# Side-chain replacements in a minibinder for ribosomal protein uS15

An arginine, with a charged tip on a long hydrocarbon stem, stood among nonpolar side chains in the helical binding site on the target, small ribosomal subunit protein uS15.

Target sequence: MLSKRVKENVLKTNRRHDSDTGSPEAQVALLTRQIEELSNHLRKHKKDFHSRRGLLQMVANRRKHLKYLEKKDEKAYQAVIKAHGIKR

Starting 65-residue minibinder: SKKDWIRLITLVIKQDRVLEELAKAFKKDEEDEDDEEVAEEIDRLLEELQKVIKEIIKALEKIQQ

That arginine, target Arg62, faced the first of the binder's two helices. All structures and binding effects here were computed, and only experiments could confirm them. Each step began from the parent, the best design up to then.

## Step 1: Phe26 to His

The His26 complex was predicted to be far less tightly bound than the parent's. Phe26, in helix 1, had rested against target Arg52. The variant could not be placed reliably, so the need for a larger, less polar ring remained an inference. Phe26 stayed.

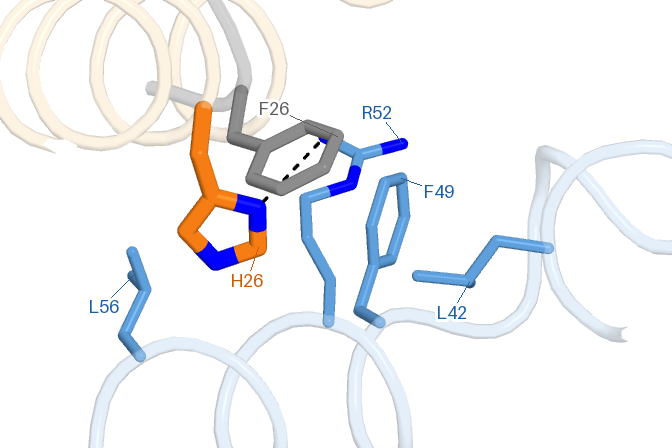
Phe26 to His, with the old side chain gray, the new one orange, and target Leu42, Phe49, Arg52 and Leu56 blue. The close-ups each come from a single predicted structure, whose polar contacts are dashed; the discussion ignores those that don't recur across predictions.

## Step 2: Ile6 to Leu, Ile9 to Val

With these helix 1 replacements introduced, computed affinity held about steady. Leu6 met target Ala76 and Val80 as isoleucine had, while the shorter Val9 kept target Tyr77 but lost Val80. This nonpolar patch apparently tolerated modest aliphatic changes. Neither was kept.

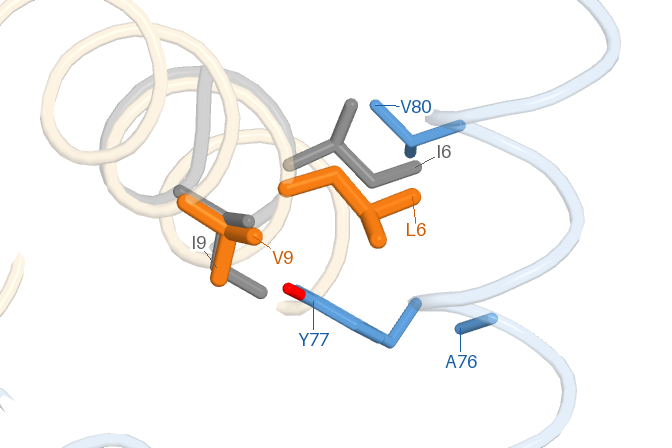
Ile6 to Leu and Ile9 to Val, with target Ala76, Tyr77 and Val80.

## Step 3: Trp5 to Met, Val38 to Ile

The variant's predicted affinity seemed much the same as the parent's. In helix 1, Met5 retained tryptophan's contact with target Leu69 but not Glu25. Position 38, in helix 2, had no lasting partner either way. The parent was unchanged.

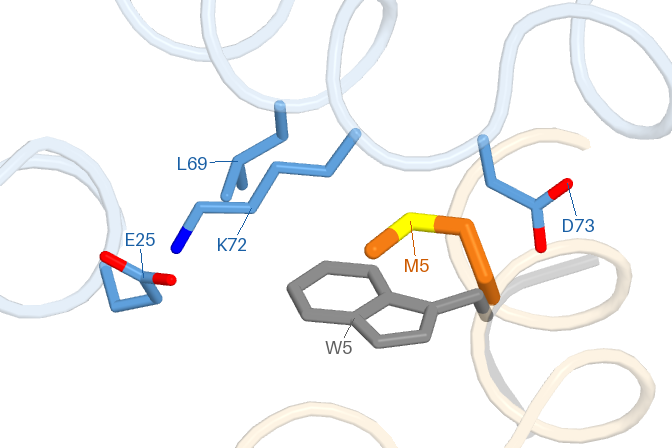
Trp5 to Met, with target Glu25 and Leu69.

## Step 4: Glu20 to Asp

Swapping in Asp20 left modelled binding about level with the parent's. This previously unengaged helix 1 position gained a salt bridge to target Arg63, but binder Glu30 left target Phe49. Gains and losses may have cancelled, and Glu20 stayed.

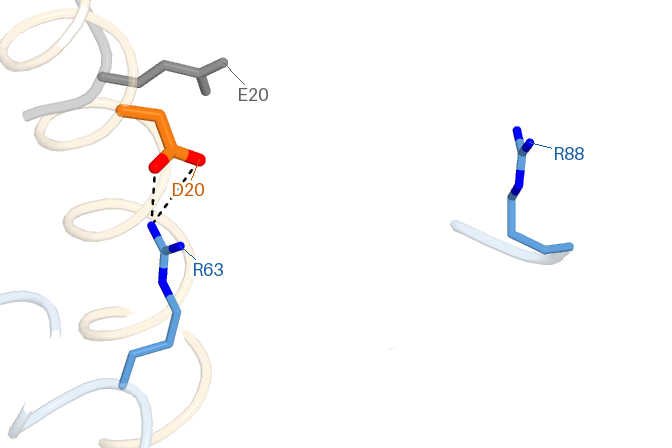
Glu20 to Asp, with target Arg63 and Arg88.

## Step 5: Asp16 to Phe, Lys51 to Ser

This complex was predicted to hold together far more tightly than the parent's. In helix 1, Asp16 had formed salt bridges with target Arg62 and Arg63; Phe16 instead lay against Val59, Arg62 and His65. Position 51, in helix 2, made no steady contact before or after. Burying nonpolar surface probably outweighed the lost charge pairs, though the replacements were not tested separately. Both were carried forward.

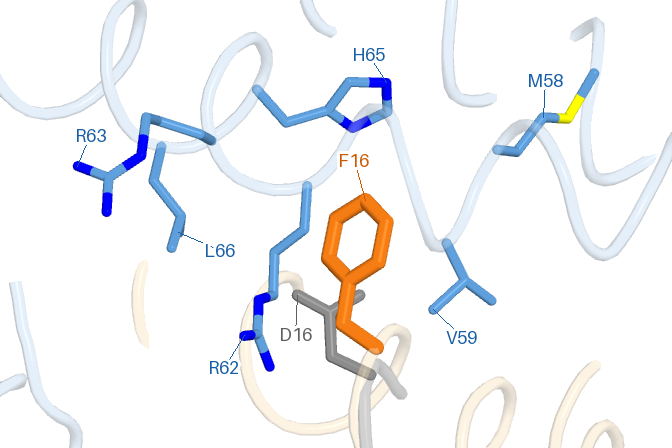
Asp16 to Phe, with target Val59, Arg62, Arg63 and His65.

## Step 6: Thr10 to Ser, Phe16 to Asp, Asp43 to Glu

With these three introduced, predicted affinity fell sharply. Asp16 recovered its bridge to target Arg62 at the cost of the ring's contacts. Position 10, in helix 1, still only grazed the target, and Glu43, in helix 2, paired with target Arg43 as well as Lys46. Losing the ring was the likeliest cause. None was kept.

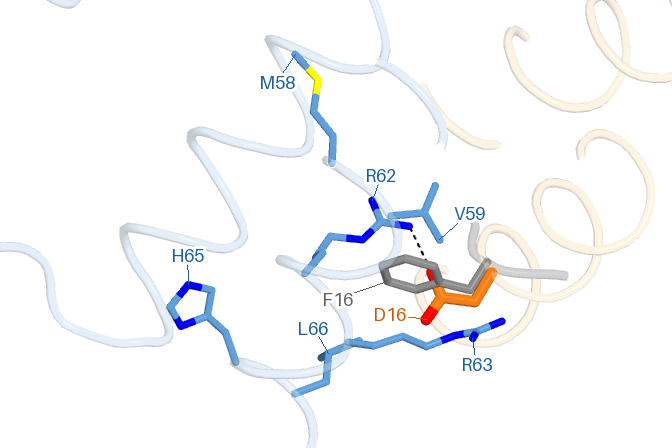
Phe16 to Asp, with target Val59, Arg62 and His65.

## Step 7: Thr10 to Ser, Arg17 to Asp, Glu47 to Asp

The variant's computed affinity appeared higher than the parent's. In helix 1, Arg17 had hydrogen-bonded to the backbone of target His84, whereas Asp17 formed a salt bridge with target Arg62. Ser10 remained marginal, and position 47, in helix 2, kept its bridge to target Arg43. An acid beside binder Phe16 plausibly restored charge pairing without sacrificing the ring. All three entered the parent.

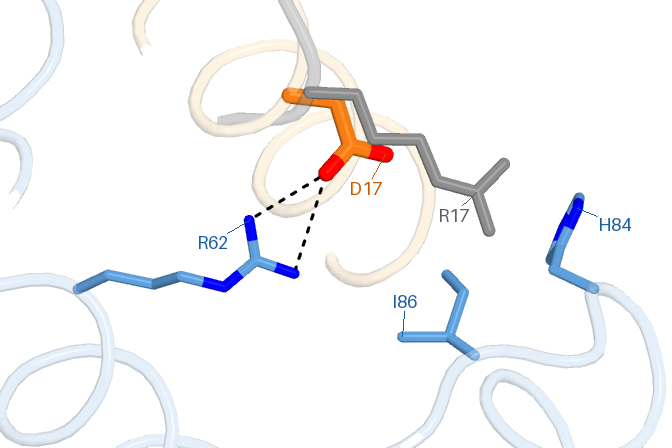
Arg17 to Asp, with target Arg62 and His84.

## Step 8: Val12 to Trp, Gln15 to Leu, Ile53 to Lys

Swapping these in gave a much weaker predicted binder. In helix 1, Trp12 added target Leu31 and His65 to valine's partners, and position 15 stayed on target Ile35. In helix 2, Lys53 kept target Glu36 but lost Thr32 and Ile35. Crowding by tryptophan or the loss of isoleucine's nonpolar fit could have been responsible. The set was dropped.

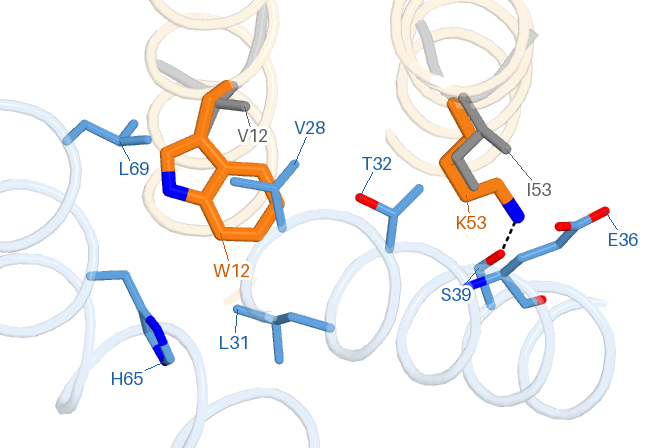
Val12 to Trp and Ile53 to Lys, with target Leu31, Thr32, Glu36 and His65.

## Step 9: Leu46 to Phe

The Phe46 complex was modelled as about as tight as the parent's. Leu46, in helix 2, had touched target Arg43, and the ring also reached Ser39 and Leu42. The contacts did not explain why wider coverage brought no gain. Leu46 stayed.

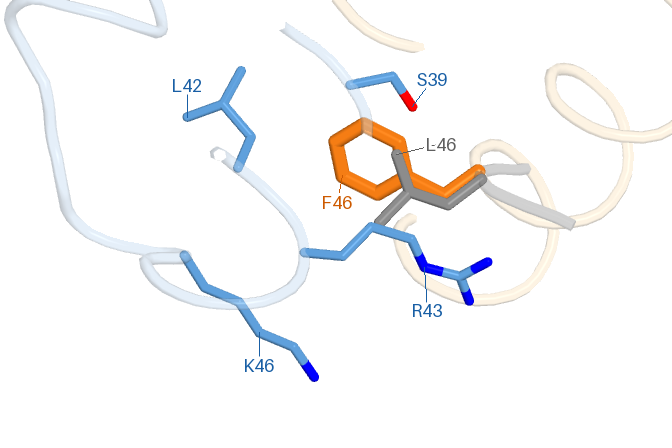
Leu46 to Phe, with target Ser39, Leu42 and Arg43.

## Step 10: Ile6 to Phe, Leu49 to Tyr, Ile56 to Ser

With these in place, expected affinity dropped steeply. Phe6 traded target Ala76 for Ala79. In helix 2, Tyr49 reached target Ser39 as well as Ile35, but small, polar Ser56 scarcely met Thr32, which isoleucine had covered. Binder Ile53 also left that threonine, so uncovering it may have contributed. The parent stood.

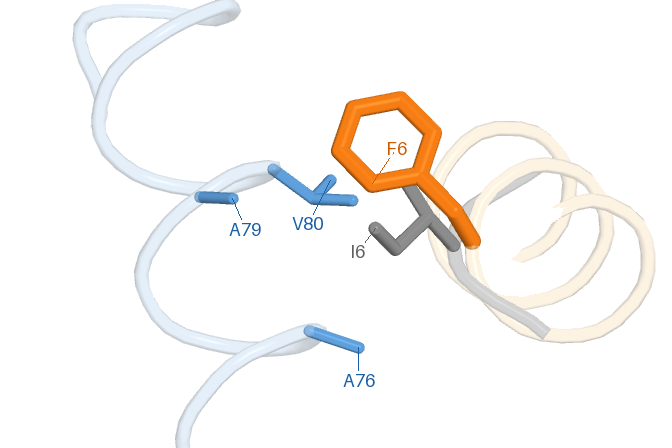
Ile6 to Phe, with target Ala76, Ala79 and Val80.

## Step 11: Trp5 to Met

Predicted affinity appeared to exceed the parent's. Met5 kept target Pro24, Glu25 and Asp73 and exchanged Leu69 for Ala76, while binder Ile6 and Ser10 settled against target Ala79 and Val80, respectively. A flexible side chain perhaps let helix 1 seat better. Met5 was kept; its neutral showing in step 3 had involved another parent and an accompanying replacement.

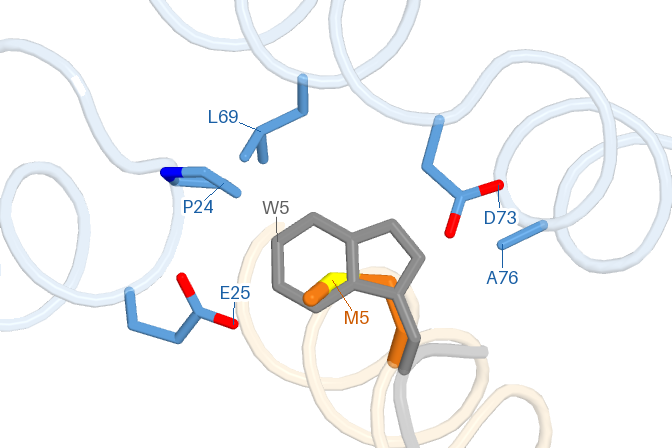
Trp5 to Met, with target Pro24, Glu25, Leu69, Asp73 and Ala76.

## Step 12: Glu33 to Val, Leu46 to Lys, Leu60 to Ile

After these swaps, the binder ended up far weaker by prediction. Lys46 hydrogen-bonded to the backbone of target Leu42 but left Arg43, and binder Asp43 lost its bridge to target Lys46. Ile60, in helix 2, gave up target Glu25, while loop position 33 had hardly been engaged. Positive charge beside a basic patch was a plausible liability. None was retained.

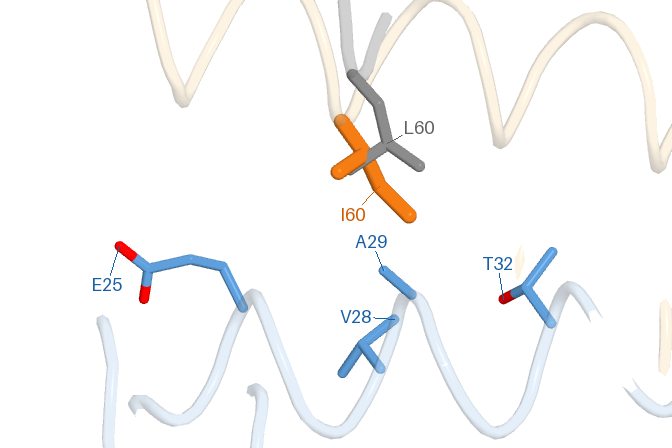
Leu60 to Ile, with target Glu25, Val28 and Ala29.

## Step 13: Asp4 to Leu, Leu19 to Ala, Leu46 to Phe

The resulting complex was computed to be tighter than the parent's. In helix 1, position 4 remained without a steady partner, and Ala19 largely withdrew from target Ile35 and Leu55. Phe46 added target Ser39. The backbones of binder Phe16 and Phe26 gained hydrogen bonds to target Arg62 and Arg52, respectively. Since Phe46 alone had been neutral earlier, the benefit may have depended on its context, perhaps room freed by alanine. All three were adopted.

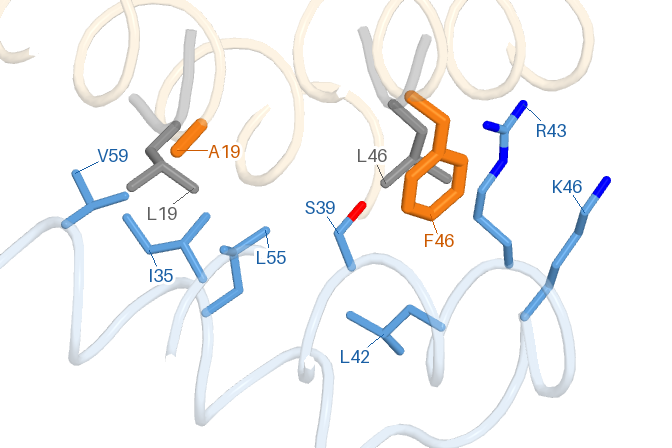
Leu46 to Phe and Leu19 to Ala, with target Ile35, Ser39, Leu42 and Leu55.

## Step 14: Ile6 to Phe, Phe16 to Lys, Leu49 to Ile

With this trio introduced, modelled affinity fell a long way. Phe16 had nestled among target Leu31, Val59, Arg62 and His65; Lys16 merely brushed Val59, possibly repelled by the arginine. Phe6 lost target Ala76 and Ile49 lost target Ile35, so the cost could have been shared. All were discarded.

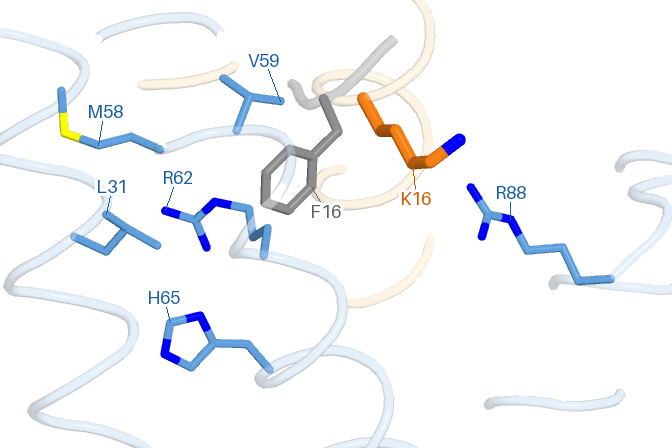
Phe16 to Lys, with target Leu31, Val59, Arg62 and His65.

## Step 15: Glu20 to Leu, Glu33 to Asp, Asp43 to Trp

The variant's predicted affinity looked far lower than the parent's. Leu20 and Trp43 forfeited salt bridges to target Arg62 and Lys46, respectively, while position 33 stayed free. The binder docked differently, with Trp43 against target Leu56, Val59, Ala60 and Arg63. The lost acids may have helped set its orientation, or tryptophan may have favored another patch. The parent was retained.

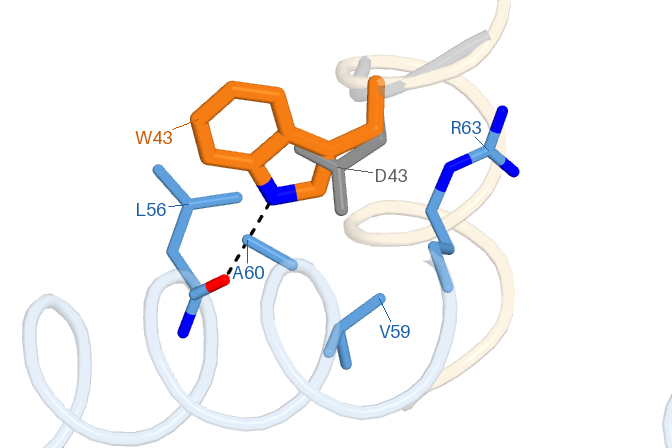
Asp43 to Trp, with the old binder laid onto the new pose beside target Leu56, Val59, Ala60 and Arg63.

## Step 16: Lys2 to Arg, Phe16 to Val, Glu20 to Asp

Swapping in these residues produced a binder expected to be much weaker. In helix 1, Arg2 bridged to target Asp73, where lysine had only skimmed Lys75, and Asp20 switched its bridge from target Arg62 to Arg63. Val16 touched target Val59 and Arg63 but lost Leu31, Arg62 and His65, suggesting that a small nonpolar group could not stand in for the ring. None was kept.

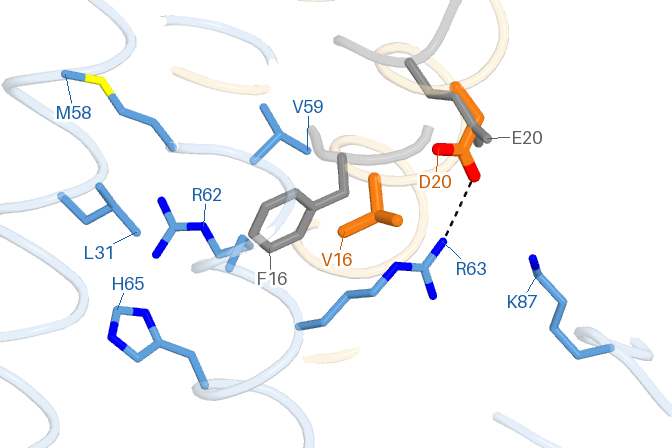
Phe16 to Val and Glu20 to Asp, with target Leu31, Val59, Arg62, Arg63 and His65.

## The resulting design

The best design came from step 13 and was predicted to bind far better than the start. It carried Leu4, Met5, Ser10, Phe16, Asp17, Ala19, Phe46, Asp47 and Ser51.

Final sequence: SKKLMIRLISLVIKQFDVAEELAKAFKKDEEDEDDEEVAEEIDRLFDELQSVIKEIIKALEKIQQ

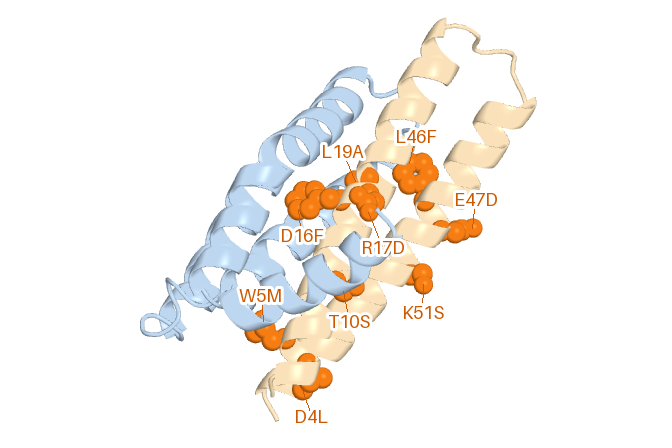
The final complex, with the target pale blue, the binder pale orange and side chains differing from the start as orange spheres.

## What the predictions favored

The predictions favored phenylalanine at binder position 16, against target Leu31, Val59, Arg62 and His65, with acids at 17 and 20 pairing with that arginine. They also favored Phe26 against target Arg52. Aliphatic side chains at binder positions 6, 9, 12, 49, 53, 56 and 60 supplied much of the remaining nonpolar contact, with methionine at 5 and leucine or phenylalanine at 46. Binder acids at 29, 30, 43 and 47 met the target's basic stretch from Arg43 to Arg53.

The clearest thing to avoid was histidine at 26. Other warnings came only from combined replacements: aspartate, lysine or valine at 16, bulky rings at 6 or 12, lysine at 46 or 53, serine at 56, and removing the acids at 20 and 43. Extra contacts or salt bridges alone did not reliably improve predicted binding.